# Minibinder mutations against an Imperialibacter DUF3828 protein

The target was a DUF3828 domain-containing protein from Imperialibacter.

Target sequence: MKALAIFSTLLLGIHFATAHSPEEEKGTAAENLGRQILSSFQNKSIKEYYHLFPSLEELHGLMMANSEAYSVFLDVAKKDFAKVYQKRIKPEIESAYLRTFYAGCELGIEWSEVLFVGAYETEAPRADGTNSLVIEFLSGQKNYKLLVEKVMILSGEWKTTQYINLI

Starting minibinder: SKTTKKLKKIFKPLEKLVKKKIKENPKNSKEYKKMLKEMKKEVDEGIKNGKSLEEVAKALFKAILKYLSSLSDVIEFMFVLFKAYKEVK

Predicted complex (target, then binder):
Amino acid sequence: MKALAIFSTLLLGIHFATAHSPEEEKGTAAENLGRQILSSFQNKSIKEYYHLFPSLEELHGLMMANSEAYSVFLDVAKKDFAKVYQKRIKPEIESAYLRTFYAGCELGIEWSEVLFVGAYETEAPRADGTNSLVIEFLSGQKNYKLLVEKVMILSGEWKTTQYINLI
Amino acid sequence: SKTTKKLKKIFKPLEKLVKKKIKENPKNSKEYKKMLKEMKKEVDEGIKNGKSLEEVAKALFKAILKYLSSLSDVIEFMFVLFKAYKEVK
Repeated sequence: MKALAIFSTLLLGIHFATAHSPEEEKGTAAENLGRQILSSFQNKSIKEYYHLFPSLEELHGLMMANSEAYSVFLDVAKKDFAKVYQKRIKPEIESAYLRTFYAGCELGIEWSEVLFVGAYETEAPRADGTNSLVIEFLSGQKNYKLLVEKVMILSGEWKTTQYINLI
Repeated sequence: SKTTKKLKKIFKPLEKLVKKKIKENPKNSKEYKKMLKEMKKEVDEGIKNGKSLEEVAKALFKAILKYLSSLSDVIEFMFVLFKAYKEVK
């Protein structure tokens, strides 16, 4: 397998390569992440939303899993990546939250009163082992959906790595 | 040379991924194109100037961090680079 296979093998081993007996646990994990994502909008909590993305510490831990390459890239990861993370990546995650929140308000969504309906994966895992998640919810009598373009598993927890949009 | 072959082996999967991203995002491909140009420059200069595999690999990581703003992209390119480096070192 290629470079994507290392990433895919990790995710398949944790997320999608499992036997049928863990299938119910995968569905439960998708619904748990979906509920957490919706709750972040329901509670108007940018902090809850941000915590659904990998932290800088978790990302460094992921780099350490490839220990033979880690020392070569350590200086760049600890200096340059940390700086880019704080100055560009984290602010963009937070900005994307506000865009989705206000887009919902413009559609008439009452976030504090939304009701979770379900969350499900929409396609087979990509070659890198990531997948998409759709979150279905109600506001009043109308059905709405959020799309999470990429999810991954870190330390047994489902995390998003892509912005979450109304569809 | 041996190092030249290794540098080309690292660059090839990165270039392939950049081209995939450009194809998938034609209207938002400017940063991918700039990143590819810088990566190609770093490899070519590394070959010309006899830079080590480590020096060029670090420069490629810095290019990823310089041009990409989405966490998903950074993670994806970073692991392609790390895997390619591991396979040739």

All structures and binding effects described here were computed, and only experiments could confirm them.

## Helices 3 and 4 against the target's helical face

The first variant changed the binder's K to H at position 58, L to I at position 65 and Y to D at position 85. It was predicted to bind far more weakly than the starting design, which remained the running best. Binder Y85 had rested on target V72 and F73, whereas the short, charged aspartate only grazed F73. H58 hydrogen-bonded to target D80 and I65 added target V84, but the binder shifted and its F61 left target F73 and V76. Lost hydrophobic cover may have outweighed the new contacts.

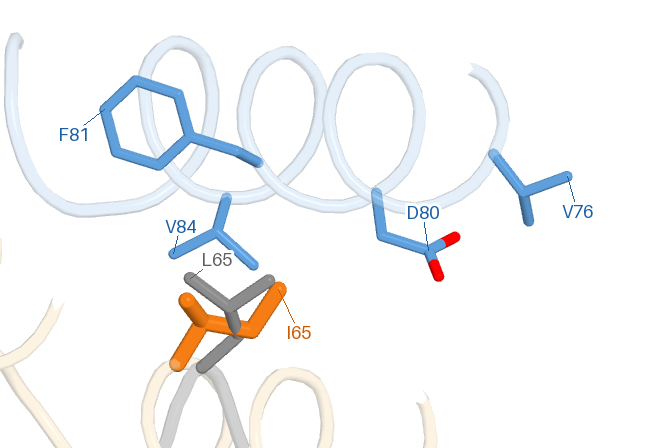
L to I at binder position 65 near target D80, F81 and V84, with the old side chain gray, the new one orange and target residues blue. Each close-up shows one of several predicted models, with close polar atoms joined by dashes; a bond that most other predictions lack is treated as absent in the text.

Next came A to L at position 57, F to Y at position 61 and L to K at position 71. The predicted effect was strongly negative. The original residues had all met nonpolar target side chains: F73 for position 57, F73, V76 and A77 for position 61, and L59 and I89 for position 71. Added bulk, a hydroxyl or a charge could each have been costly there, but the variant could not be placed reliably on the target.

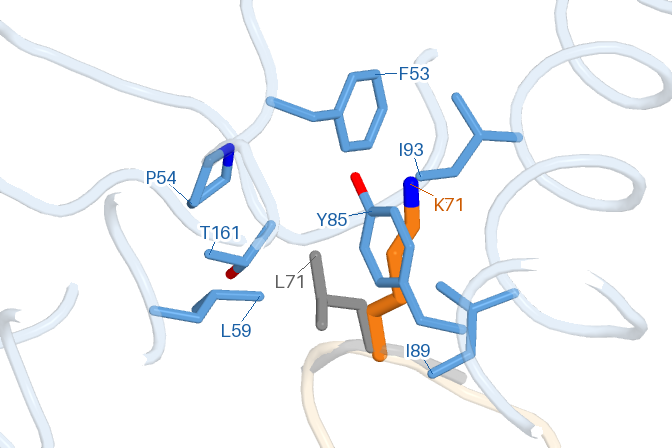
L to K at binder position 71, overlaid on the earlier pose near target P54, L59 and I89.

A variant with F to L at position 61 and L to I at position 65 was expected to be a weaker binder. In helix 3, the smaller L61 still touched target F73 and V76 but no longer reached A77. I65 kept leucine's contacts, while binder K62 and S69 came away from target D80 and R88. These conservative mutations may have left the surfaces less closely fitted.

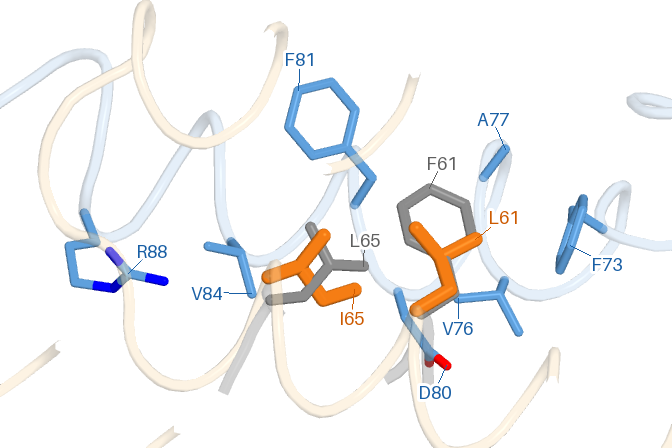
F to L at binder position 61 and L to I at position 65, beside target F73, V76, D80 and F81.

Combining L to W at position 65, L to F at position 71 and Y to Q at position 85 was computed to be highly unfavorable. No dependable bound structure emerged. Large rings replaced the leucines that had fitted against target F81 and L59, and a polar amide replaced the ring on target V72 and F73, so crowding and lost packing were both plausible causes.

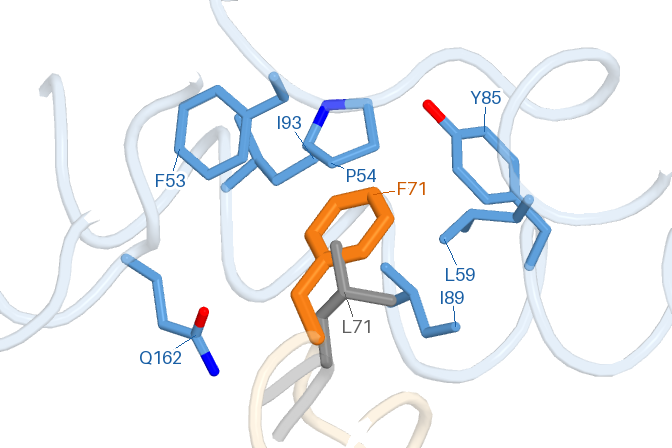
L to F at binder position 71, among target F53, L59 and I89.

With E to Q at position 54 and K to R at position 58, predicted binding was essentially unchanged. Position 54 lay against target V72 with or without its charge. R58 kept lysine's contact with target V76 and hydrogen-bonded to the backbone of V72. This end of helix 3 seemed to accept similar long, polar side chains, but the starting design stayed the running best.

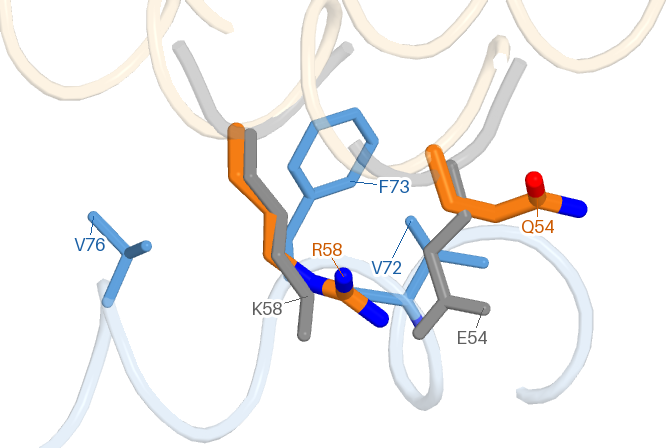
E to Q at binder position 54 and K to R at position 58, next to target V72, F73 and V76.

## The binder's ends, its loops and the rim

Mutating K to R at position 5 and K to A at position 89 had a neutral predicted effect, and neither mutation was kept. Position 5 made no lasting target contact with either residue. The binder's terminal K89 had only brushed target E68, so alanine had little to give up.

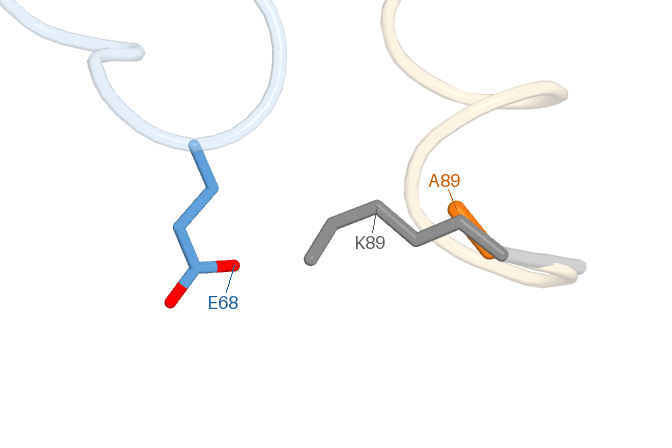
K to A at binder position 89, near target E68.

The pair K to L at position 58 and F to L at position 82 was also expected to bind about as well as the running best, and was set aside. L58 touched target V72 and F73 instead of V72 and V76. In helix 4, L82 lost phenylalanine's contact with target M63 but kept F73 and met S67, A69 and Y70. The leucines apparently traded one set of packing contacts for a comparable one.

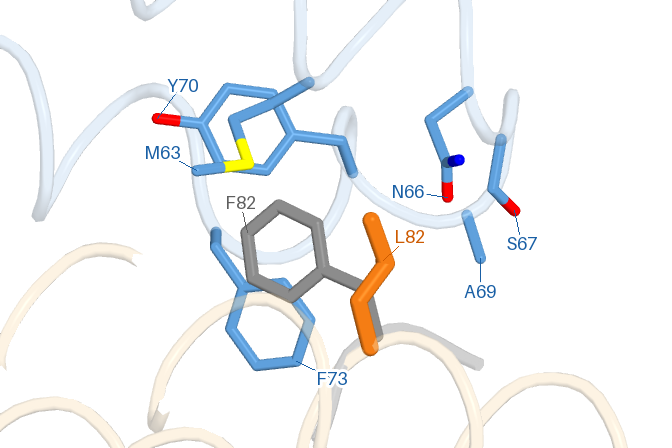
F to L at binder position 82, among target M63, S67, A69, Y70 and F73.

Another variant carried N to E at position 25, M to V at position 35 and S to K at position 69. It was predicted to bind more tightly and became the running best, with all three mutations carried forward. Positions 25 and 35 had no persistent target contact before or after. In the loop preceding helix 4, S69 had leaned on target R88, while K69 only skimmed R88, I89 and Y163. These contacts did not explain the gain.

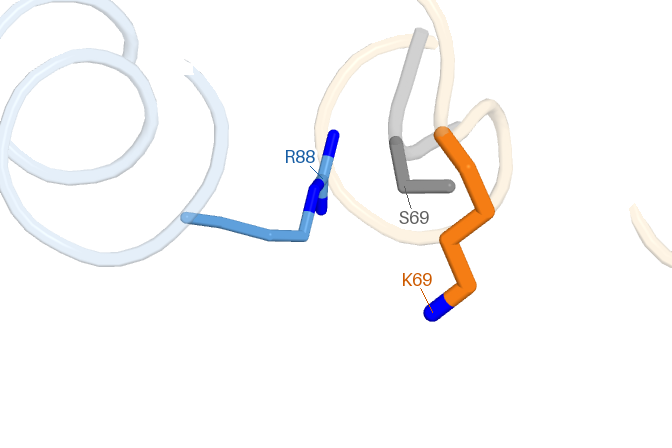
S to K at binder position 69, beside target R88.

## Around target F81 and R88

E to Q at position 54 together with L to W at position 65 gave what was expected to be a much weaker binder. Q54 still touched target V72. W65 kept the backbone hydrogen bond to target R88 and the contact with F81, but met I89 in place of D80. The bulky indole may have fitted poorly where leucine had sat, although it was not tested alone.

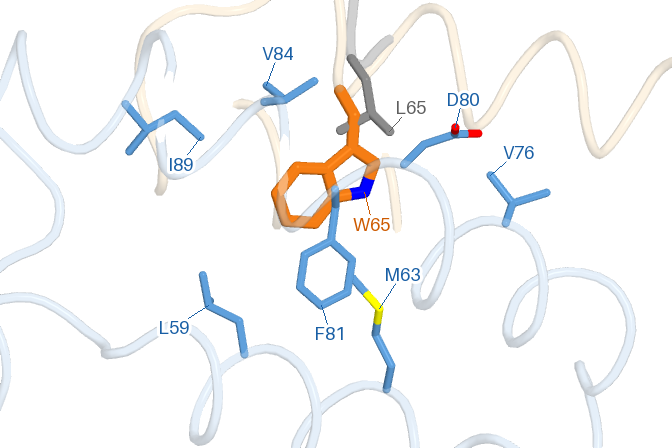
L to W at binder position 65, near target D80, F81, V84 and I89.

Changing F to L at position 61, L to H at position 68 and E to Q at position 76 was computed to be unfavorable. L61 again fell short of target A77. H68 preserved the hydrogen bond to target R88, which used the binder's backbone. Q76 escaped glutamate's like-charge proximity to target D128 but also gave up its salt bridge to target K150. Lost packing and lost charge pairing could both have contributed.

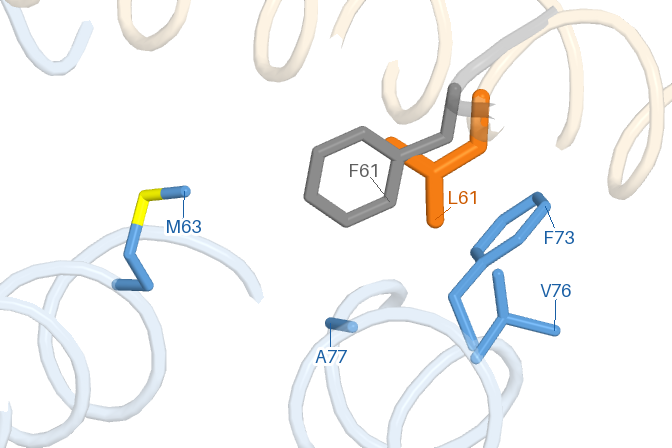
F to L at binder position 61, facing target F73, V76 and A77.

For K to R at position 62 with L to R at position 71, the predicted effect was strongly negative. R62 retained lysine's salt bridge to target D80. Binder L71 had nestled against target F53, L59 and I89, but arginine left that patch for a glancing contact with E92, and the binder shifted. A charged side chain was probably a poor match for such a nonpolar site.

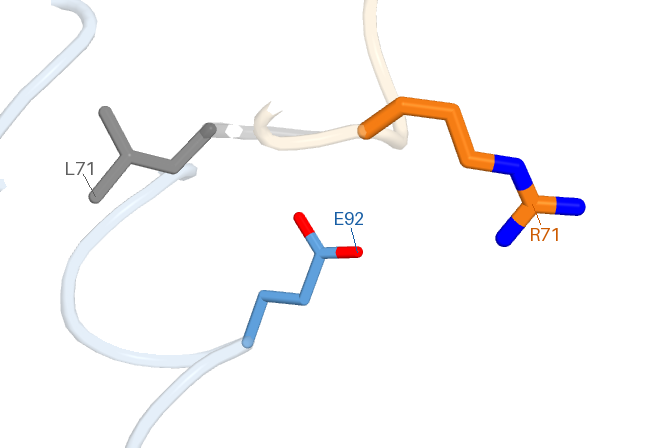
L to R at binder position 71 near target E92, with the old binder overlaid on the new pose.

The variant with V to E at position 74 and Y to W at position 85 was predicted to bind far more weakly. E74 formed a salt bridge with target R88 but abandoned valine's packing on F81. W85 stayed on target V72 and F73 and lost A69. The new charge pair apparently could not make up for the poorer nonpolar fit at one or both positions.

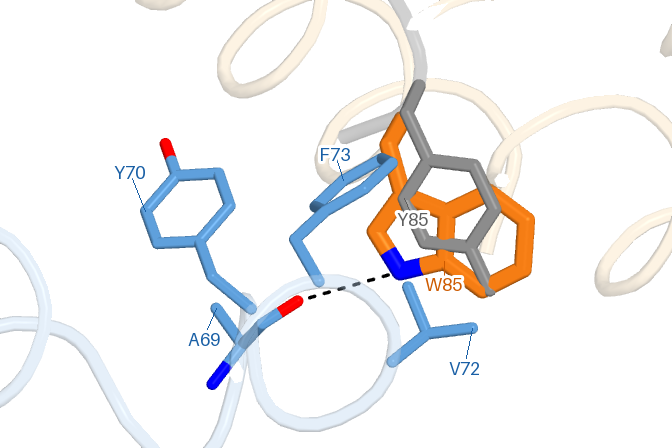
Y to W at binder position 85, beside target A69, V72 and F73.

## Helix 4, the target's strands and neighboring sites

S to T at position 72 and V to I at position 74 were together computed to be favorable, and this variant became the running best. S72 had lain against target T161, with a hydrogen bond between their backbones. T72 instead met target F16, K150 and M152 and hydrogen-bonded to the K150 backbone. I74 stayed on target F81. Binder Y32 also gained a hydrogen bond to target K150, and binder E76 no longer sat close to the like charge of target D128. Each mutation added a carbon that may have improved the fit.

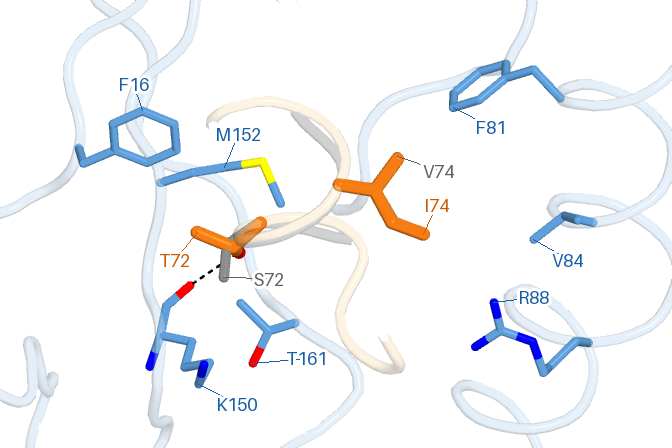
S to T at binder position 72 and V to I at position 74 near target F16, F81, K150 and M152, with the old binder overlaid on the new pose.

Applying K to R at position 20, I to T at position 22 and T to S at position 72 made little predicted difference, so the running best stood. R20 just reached target A127, and position 22 stayed clear of the target. Of threonine's partners, S72 kept only target M152. Binder K21 gained a salt bridge to target D128, though binder D73 and E76 also approached that acid. Threonine therefore seemed dispensable, at least alongside these other mutations.

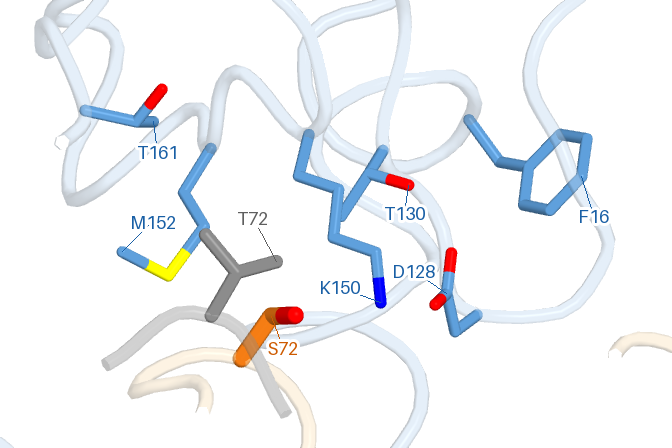
T to S at binder position 72, near target F16, K150 and M152.

A much weaker binder was expected from K to Y at position 62, L to N at position 65 and L to I at position 81. Its placement on the target was too uncertain for new contacts to be read. Tyrosine could not replace lysine's salt bridge to target D80, asparagine put a polar group where leucine had covered target F81, and isoleucine changed the shape offered to target F73. Any of these might have mattered.

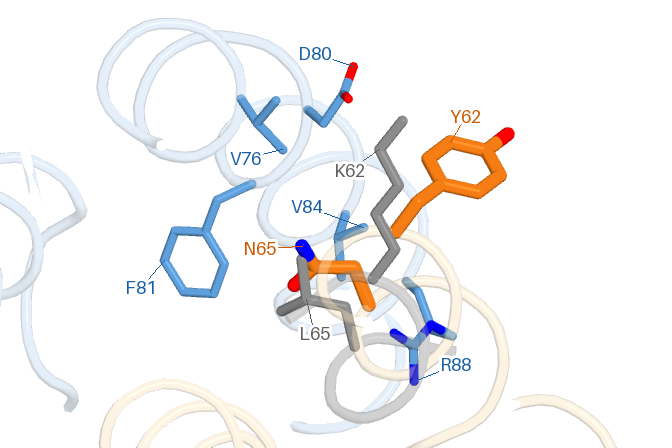
K to Y at binder position 62 and L to N at position 65, near target V76, D80, F81 and R88.

S to T at position 52 with F to L at position 79 left predicted binding about level, and neither was carried forward. Position 52 remained outside the interface. Binder F79 had touched target I14, L62 and M63, whereas L79 met N66. The contacts did not show why losing that hydrophobic packing cost so little.

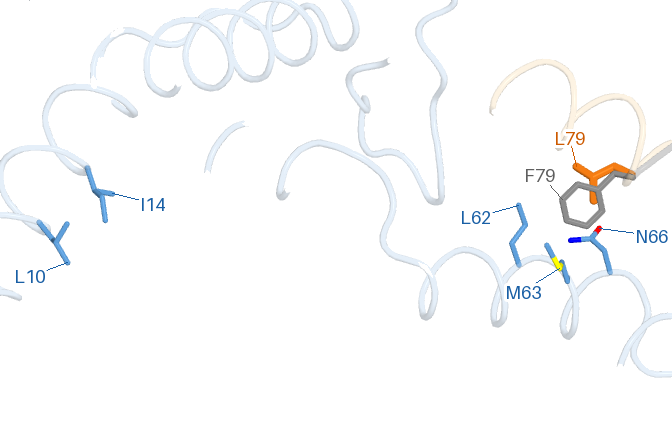
F to L at binder position 79, near target I14, L62, M63 and N66.

With T to M at position 72 and Y to H at position 85, the design was predicted to bind more weakly. M72 touched target M152 but lost F16 and K150, and H85 held target V72 and F73 but lost A69. Backbone hydrogen bonds from binder K69 and S70 to target R88 and Y163 also disappeared. Serine had lost the same partners at position 72 without a clear penalty, so methionine's length, the more polar ring at 85, or both may have been responsible.

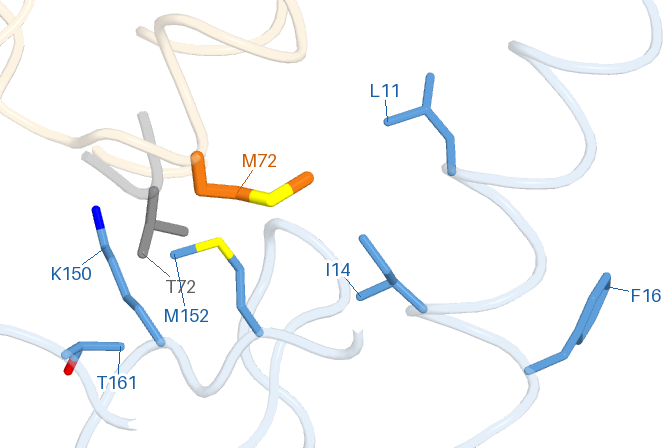
T to M at binder position 72, near target F16, K150 and M152.

## The interface as a whole

The best design overall carried N to E at position 25, M to V at position 35, S to K at position 69, S to T at position 72 and V to I at position 74. It was predicted to bind far more tightly than the starting design, with a confidently modelled interface.

Final minibinder: SKTTKKLKKIFKPLEKLVKKKIKEEPKNSKEYKKVLKEMKKEVDEGIKNGKSLEEVAKALFKAILKYLKSLTDIIEFMFVLFKAYKEVK

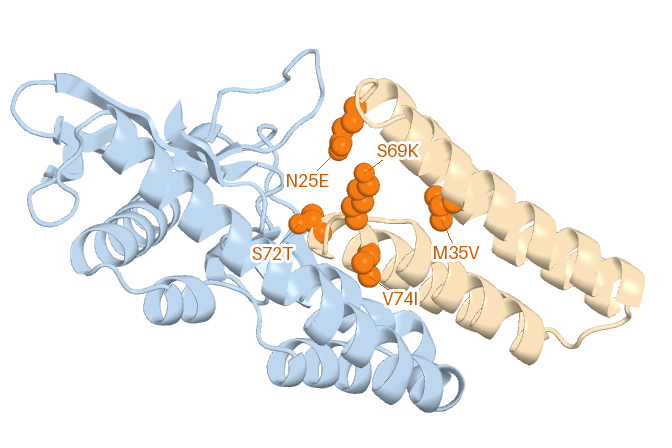
The final complex, with the target pale blue, the binder pale orange and side chains that differ from the start as orange spheres.

The predictions favored a closely fitted hydrophobic face on binder helices 3 and 4, although mutations always came in groups and single-position preferences remained inferences. The preferred set was phenylalanine at 61 against target F73, V76 and A77, leucine at 65 against F81, leucine at 71 against F53 and L59, isoleucine at 74 against F81, and tyrosine at 85 against A69, V72 and F73. A small hydroxyl-bearing residue suited position 72, beside target M152.

Polar contacts framed this face in the final model. Binder K62 paired with target D80, binder E25 and D73 paired with target K150, and the backbone of binder residues 65 and 68 to 71 hydrogen-bonded to target R88, Q162 and Y163. Binder positions 54 and 58 tolerated some variation, and 79 and 82 accepted leucine.

The predictions argued against charge at binder position 71 or 74, tryptophan or a polar residue at 65, and replacing F61 or Y85. On this target they favored preserving nonpolar packing over trading it for a new salt bridge or hydrogen bond.